User: The target is a putative Se/S carrier protein-like domain-containing protein from Heliobacteriaceae.

Target sequence: MEEQCPLSESYGDPKTLWRHKDYPLITFLSPQEAMAAEDRLKAETICCLVVPTPRELGEGCGLSIRIFPGDVERCRSVLGKGSIKAQFFTWNGQTAHWREIFEAPFAGAEKMLE

Starting binder: PSLEELWAGFEELLGRVAENNPVENFTEEEQFKIGSRLFGHVMLEAGLDPDEETERLVASEAFRQRIKASFDRLAAEQRARRANQ

Folding the sequences together gives this model.
Amino acid sequence: MEEQCPLSESYGDPKTLWRHKDYPLITFLSPQEAMAAEDRLKAETICCLVVPTPRELGEGCGLSIRIFPGDVERCRSVLGKGSIKAQFFTWNGQTAHWREIFEAPFAGAEKMLE
Amino acid sequence: PSLEELWAGFEELLGRVAENNPVENFTEEEQFKIGSRLFGHVMLEAGLDPDEETERLVASEAFRQRIKASFDRLAAEQRARRANQ
Repeated sequence: MEEQCPLSESYGDPKTLWRHKDYPLITFLSPQEAMAAEDRLKAETICCLVVPTPRELGEGCGLSIRIFPGDVERCRSVLGKGSIKAQFFTWNGQTAHWREIFEAPFAGAEKMLE
Repeated sequence: PSLEELWAGFEELLGRVAENNPVENFTEEEQFKIGSRLFGHVMLEAGLDPDEETERLVASEAFRQRIKASFDRLAAEQRARRANQ
């Protein structure tokens, strides 16, 4: 499929993303923003997989993007430059809950990622 | 799982997306992209590996029209709900 990553077959393999349901998630306000985000990440050759948003992170079924742990900061930079509002979550296996990675509650916090 | 069961799972997921999102604003290409991702997820949850069969299915005109029909139906339901408020 087109989701194949050019950097590494083992590390960047989209099938690896499917198998690792505990990899970081990016959530969005709308399905259109999720699709736009997917396009931007793929344009930067970042492996990503669109998945339904886990019920813990939202009411009903939304669209989220799963990424490799090593790509979190790069994804935040790419999406921030595109002015796409997104939240990043990591799985905490000890609590069995998702935790937001960038929980700074302030206007302009995203500007520090430029 | 039968194809009918896969589509039933798809309709459930799409319905959840529509609960919080007006779908009439989606372009046909957005509908196809969203629908393809949701259907692929349903296949993976059913233990089916998205592969060459999946690529052939999602490339078909019949699949694209099936996705569009689902979005059109949901848009009509949303309009009717707003009209009955």

All structures and binding changes here are computed predictions, with nothing measured in a lab.

What does N20W/K33H do to the binder?

Expert: It is predicted to be harmless, with no gain, so the start remains the working design. Trp20 lies along the target's Gly58–Gly60 loop, moving a backbone hydrogen bond from Glu59 to Gly58. His33 trades lysine's salt bridge with target Asp39 for a hydrogen bond to Glu38. These exchanges may balance out.

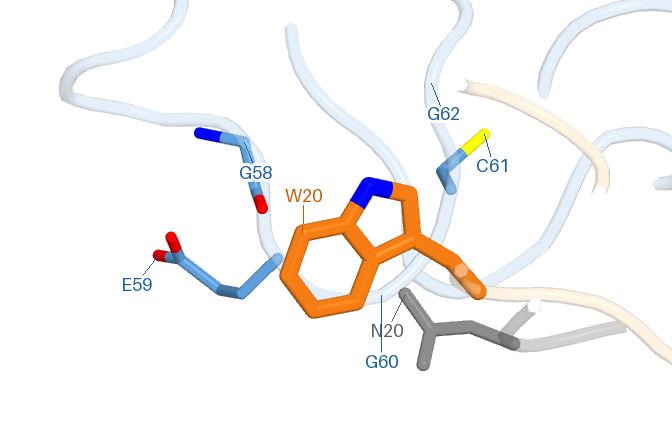
N20W beside target Gly58–Gly62, with the old side chain gray, the new one orange and target residues blue. Throughout, dashed lines are the polar contacts of just the one model drawn; the text counts only contacts that most of the models share.

User: What about N20S/I34Y/E55W?

Expert: This variant is predicted to bind far worse. Ser20 loses the hydrogen bond to target Glu59, and Trp55 reaches target Pro6. Tyr34 keeps isoleucine's contacts with target Pro31, Met35 and Leu63 and hydrogen-bonds to the Cys61 backbone. The binder shifts, perhaps to accommodate the larger ring.

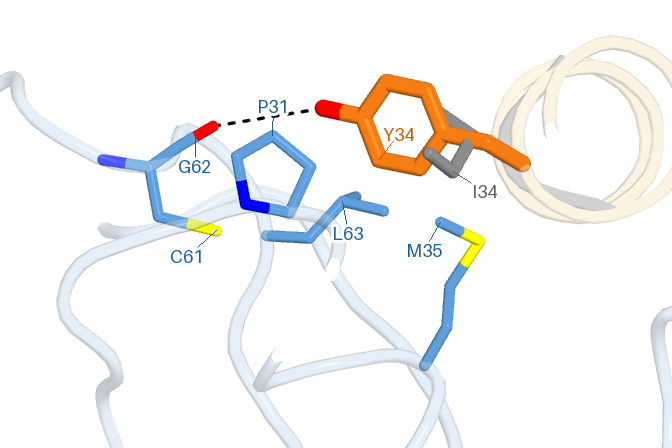
I34Y among target Pro31, Met35, Cys61 and Leu63.

User: And I34M/P50W?

Expert: The predicted effect is negative. In helix 2, Met34 loses target Met35, and Leu38 loses target Leu63. Loop position 50 makes no lasting contact either way, so thinner hydrophobic packing is a plausible cause.

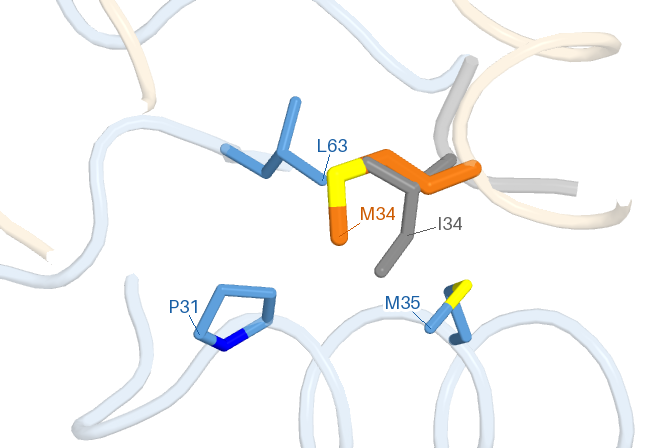
I34M with target Pro31, Met35 and Leu63.

User: How does E30T/I34L fare?

Expert: Predicted binding is about the same. Thr30 only grazes target Gln32, as glutamate does. Leu34 gives up target Pro31 but keeps Met35 and Leu63, suggesting that this patch tolerates a similarly sized aliphatic side chain.

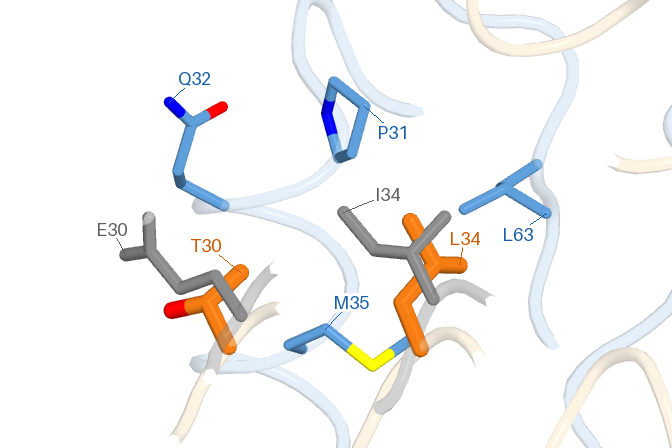
E30T/I34L near target Pro31, Gln32, Met35 and Leu63.

User: What happens with L13F/V17N/H41Y?

Expert: It is computed to be unfavorable. Phe13 keeps target Pro52, and Tyr41 adds target Val51 to histidine's contacts. In helix 1, Asn17 exchanges packing against target Pro31 for a hydrogen bond to the Gly62 backbone, which may not repay the cost of taking a polar group out of water.

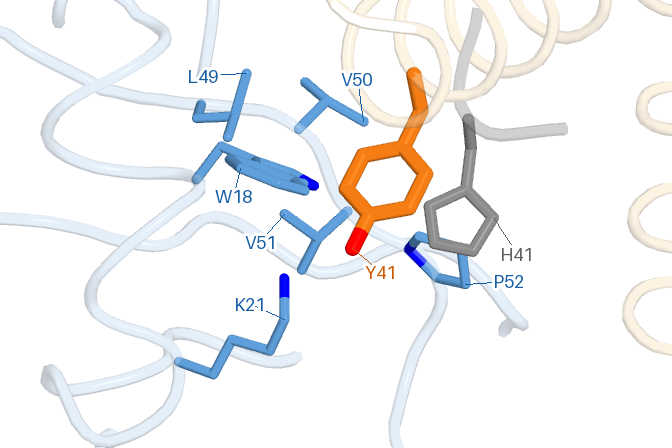
H41Y with target Trp18, Val51 and Pro52.

User: And L13Y/N20Y/E45Q?

Expert: The predicted effect is neutral. Tyr13 and Gln45 preserve the contacts with target Pro52 and Trp18, respectively. Tyr20 loses its backbone hydrogen bond but rests against target Gly58–Gly60, possibly compensating.

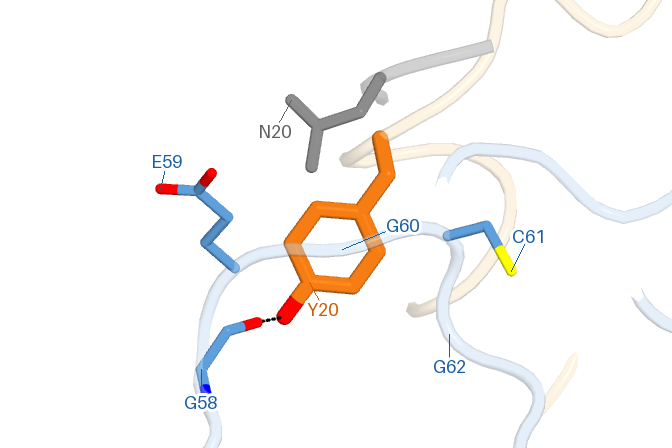
N20Y beside target Gly58–Gly62.

User: What does R16Q/V17E/N25Y do?

Expert: It is predicted to be very harmful. Gln16 removes a like charge near target Arg55, and position 25 stays out of contact. Glu17 keeps target Pro31 and bonds to the Gly62 backbone, while binder Ile34 loses target Leu63. Partly burying a charge in place of valine may be costly.

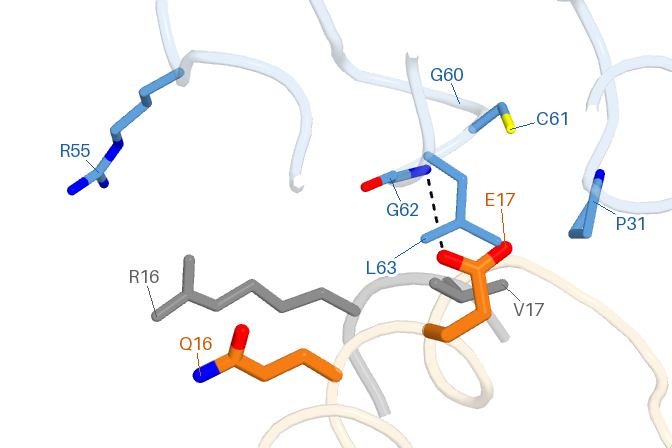
R16Q/V17E near target Pro31, Arg55 and Gly62.

User: How about K33S/I34Y/L44A?

Expert: It is predicted to bind far worse. The binder cannot be placed reliably, so its new contacts are unknown. The replaced residues supply the salt bridge to target Asp39 and packing around target Met35 and Trp18, so several anchors may weaken together.

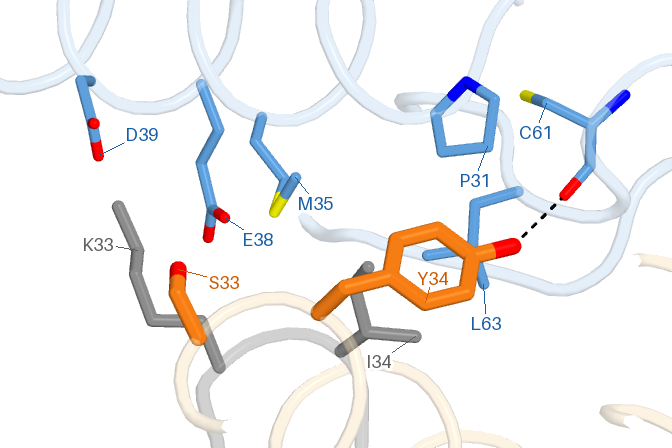
K33S/I34Y with target Pro31, Met35, Asp39 and Leu63.

User: And R16W/K33E/E55W?

Expert: The computed result is unfavorable. Trp16 replaces a like-charge pairing with packing against target Arg55 and bonds to the Thr53 backbone, while Trp55 finds no steady partner. Glu33 loses the salt bridge to target Asp39, and its negative charge probably suits that acidic patch poorly.

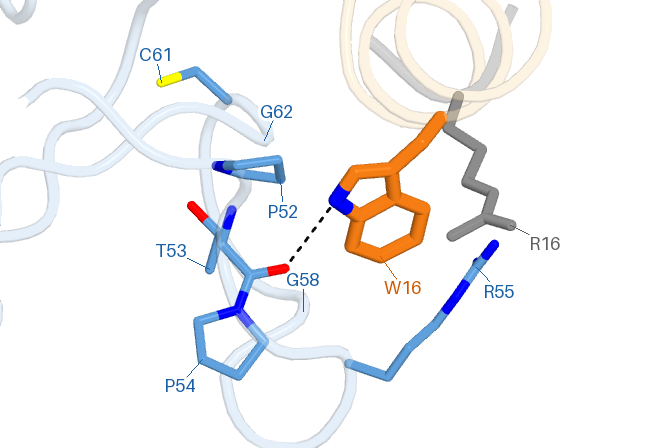
R16W among target Thr53, Arg55, Gly58 and Gly62.

User: What comes of F26H/D49Y?

Expert: The pair is predicted to be harmless but no better, so the working design is still the start. In the binder's loops, His26 keeps target Pro31 and turns packing with Gln32 into a hydrogen bond. Tyr49 gains target Lys15, while Leu38 loses target Leu63.

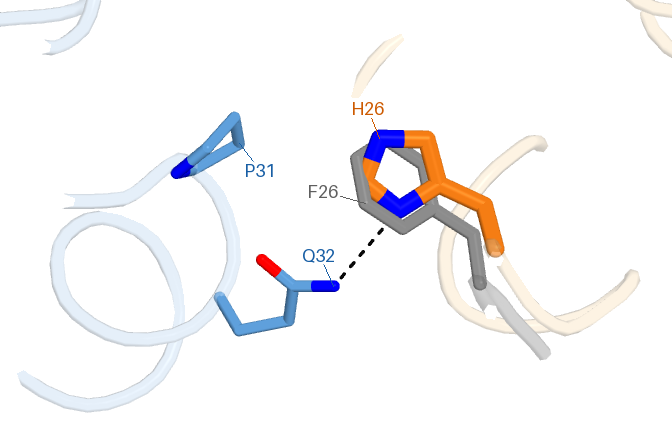
F26H beside target Pro31 and Gln32.

User: What about L38I/H41Y?

Expert: This variant is predicted to bind better and becomes the working design. Ile38 largely withdraws from target Leu63, while Tyr41 keeps target Trp18 and Pro52 and adds Val51. Binder Leu44 also gains target Leu49. Tyrosine's larger ring may cover this hydrophobic surface better, but H41Y also appears in an unfavorable variant, and neither edit is tested alone.

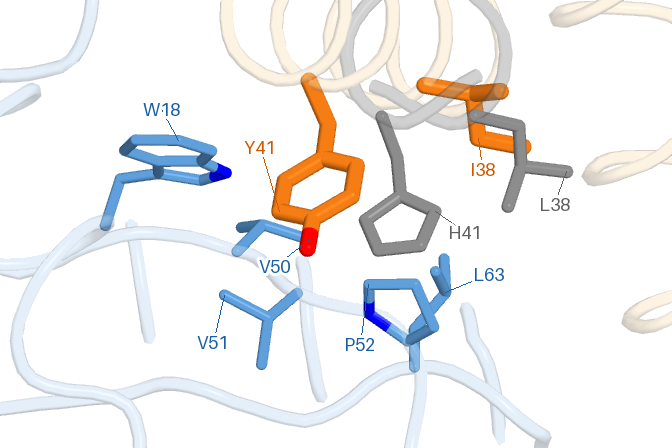
L38I/H41Y with target Trp18, Val51, Pro52 and Leu63.

User: And W7M/G40F/E61P?

Expert: The predicted effect is positive, and all three edits join the working design. These positions, in helices 1, 2 and 4, have no lasting target contact before or after, so the contacts do not explain the gain.

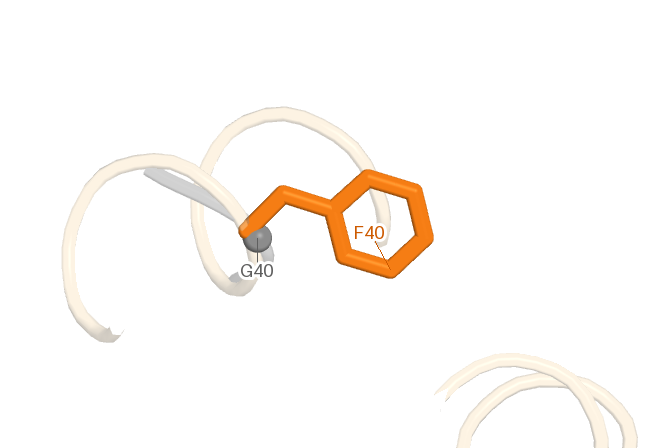
G40F, with no target residue near enough to draw.

User: How does N20F/N21M do?

Expert: It is predicted to bind worse than the new working design. Phe20 meets target Gly58, Cys61 and Gly62, where asparagine only skims the loop. Met21 keeps target Pro31 and Cys61 but cannot reproduce Asn21's hydrogen bond to the Cys61 backbone, a loss that may outweigh the added packing.

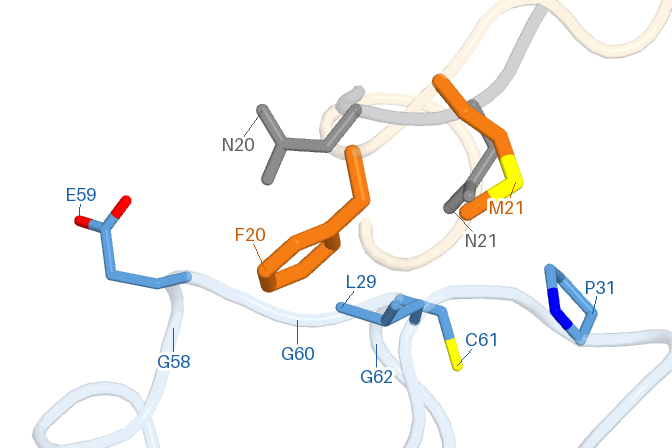
N20F/N21M near target Pro31 and Gly58–Gly62.

User: What about V17R/N21F/E30Q?

Expert: It is computed to be strongly unfavorable. Arg17 leaves target Leu63 for Pro52 and the Thr53 backbone. Phe21 loses target Pro31 and the Cys61 hydrogen bond, and Gln30 loosens from target Gln32. Bulky replacements at 17 and 21 may fit this loop region poorly.

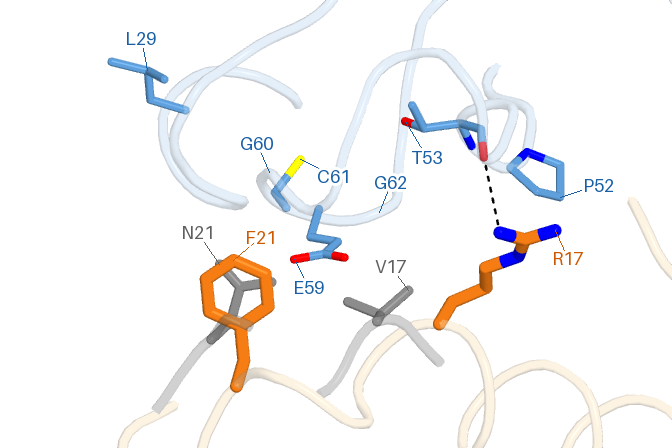
V17R/N21F with target Pro52, Thr53 and Cys61.

User: And F26A/Y41L/E45A?

Expert: The predicted effect is strongly negative. Ala26 loses target Pro31 and scarcely reaches Gln32. Leu41 contacts the target's Val50–Pro52 strand but no longer Trp18, and Ala45 still touches that tryptophan without glutamate's hydrogen bond. The smaller side chains seem to loosen both ends of the interface.

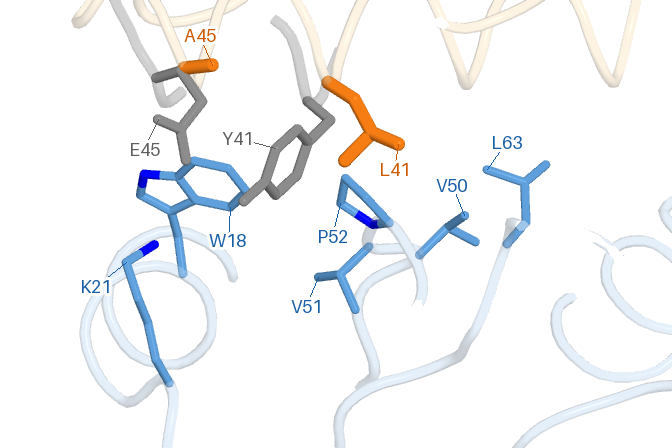
Y41L/E45A beside target Trp18 and Val50–Pro52.

User: What does L44D/E45I do?

Expert: It is predicted to be very harmful. Leu44 touches target Pro14, Lys15, Trp18 and Leu49; of these, Asp44 keeps only Trp18, though it adds a salt bridge to target Lys21. Ile45 and Tyr41 both lose target Trp18. The new charge pair apparently cannot replace the lost packing and hydrogen bond.

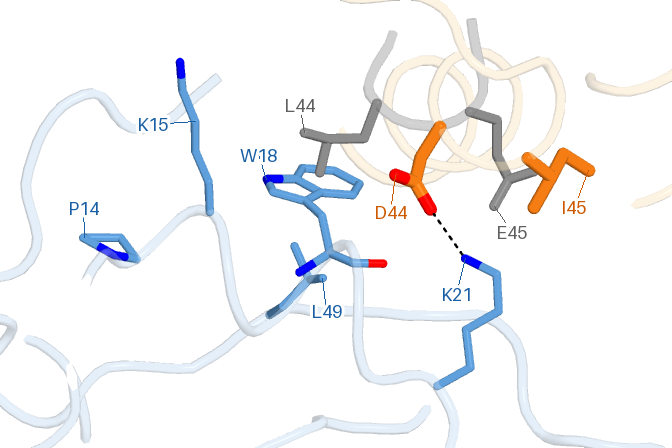
L44D/E45I among target Pro14, Lys15, Trp18, Lys21 and Leu49.

User: How about E19S/K33D/Y41E?

Expert: This variant is predicted to bind far worse, with no dependable bound arrangement to inspect. The edits remove the binder's salt-bridge partners for target Arg55 and Asp39 and put a charge where tyrosine covers a hydrophobic surface. Any of these could contribute.

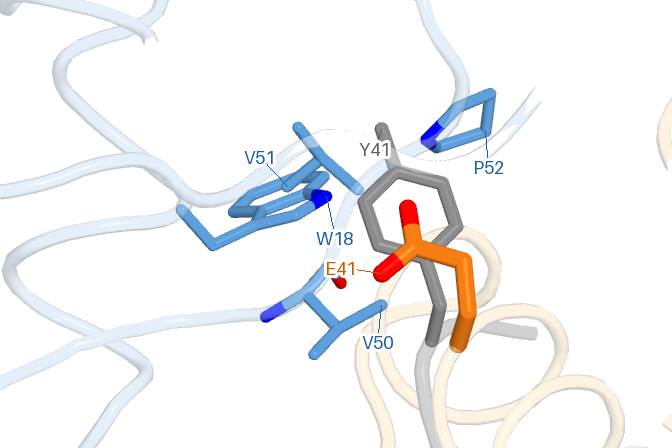
Y41E with target Trp18 and Val50–Pro52.

User: Which design is best overall?

Expert: The working design carrying W7M/L38I/G40F/H41Y/E61P, which is predicted to bind far better than the start and has a confidently modelled interface.

Its sequence: PSLEELMAGFEELLGRVAENNPVENFTEEEQFKIGSRIFFYVMLEAGLDPDEETERLVASPAFRQRIKASFDRLAAEQRARRANQ

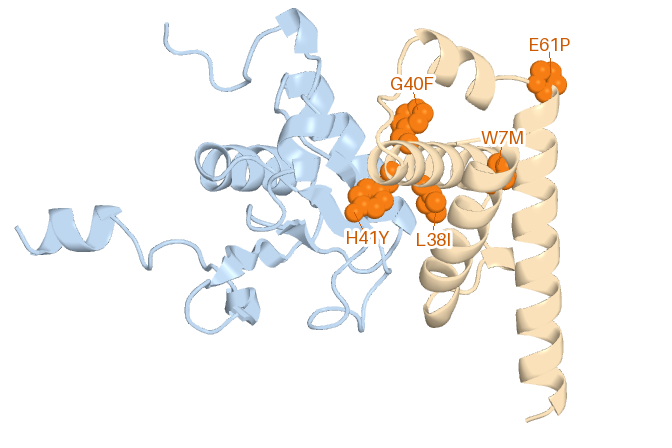
The final complex, with the target pale blue, the binder pale orange and side chains that differ from the start as orange spheres.

User: What does this target want from a binder?

Expert: The predictions favor hydrophobic coverage of two patches, edged by polar contacts, though grouped edits make individual roles inferences. Around target Trp18 and Leu49–Pro52, they favor an aromatic at binder position 41, an aliphatic residue like Leu44 and a hydrogen-bonding partner like Glu45. Around target Pro31, Met35 and Leu63, they favor the binder's compact, nonpolar Val17, a ring at 26 and isoleucine or leucine at 34.

Among polar contacts, they favor keeping binder Asn21 for the target's Cys61 backbone. The best design also pairs its Lys33, Arg37, Glu19 and Asp49 with target Asp39, Glu38, Arg55 and Lys15, respectively.

The predictions disfavor variants with acids at binder positions 33, 41 or 44, polar or charged residues at 17, large nonpolar residues at 21, or tyrosine or methionine at 34. Extra contacts alone do not ensure better predicted binding, as the aromatics at 20 show.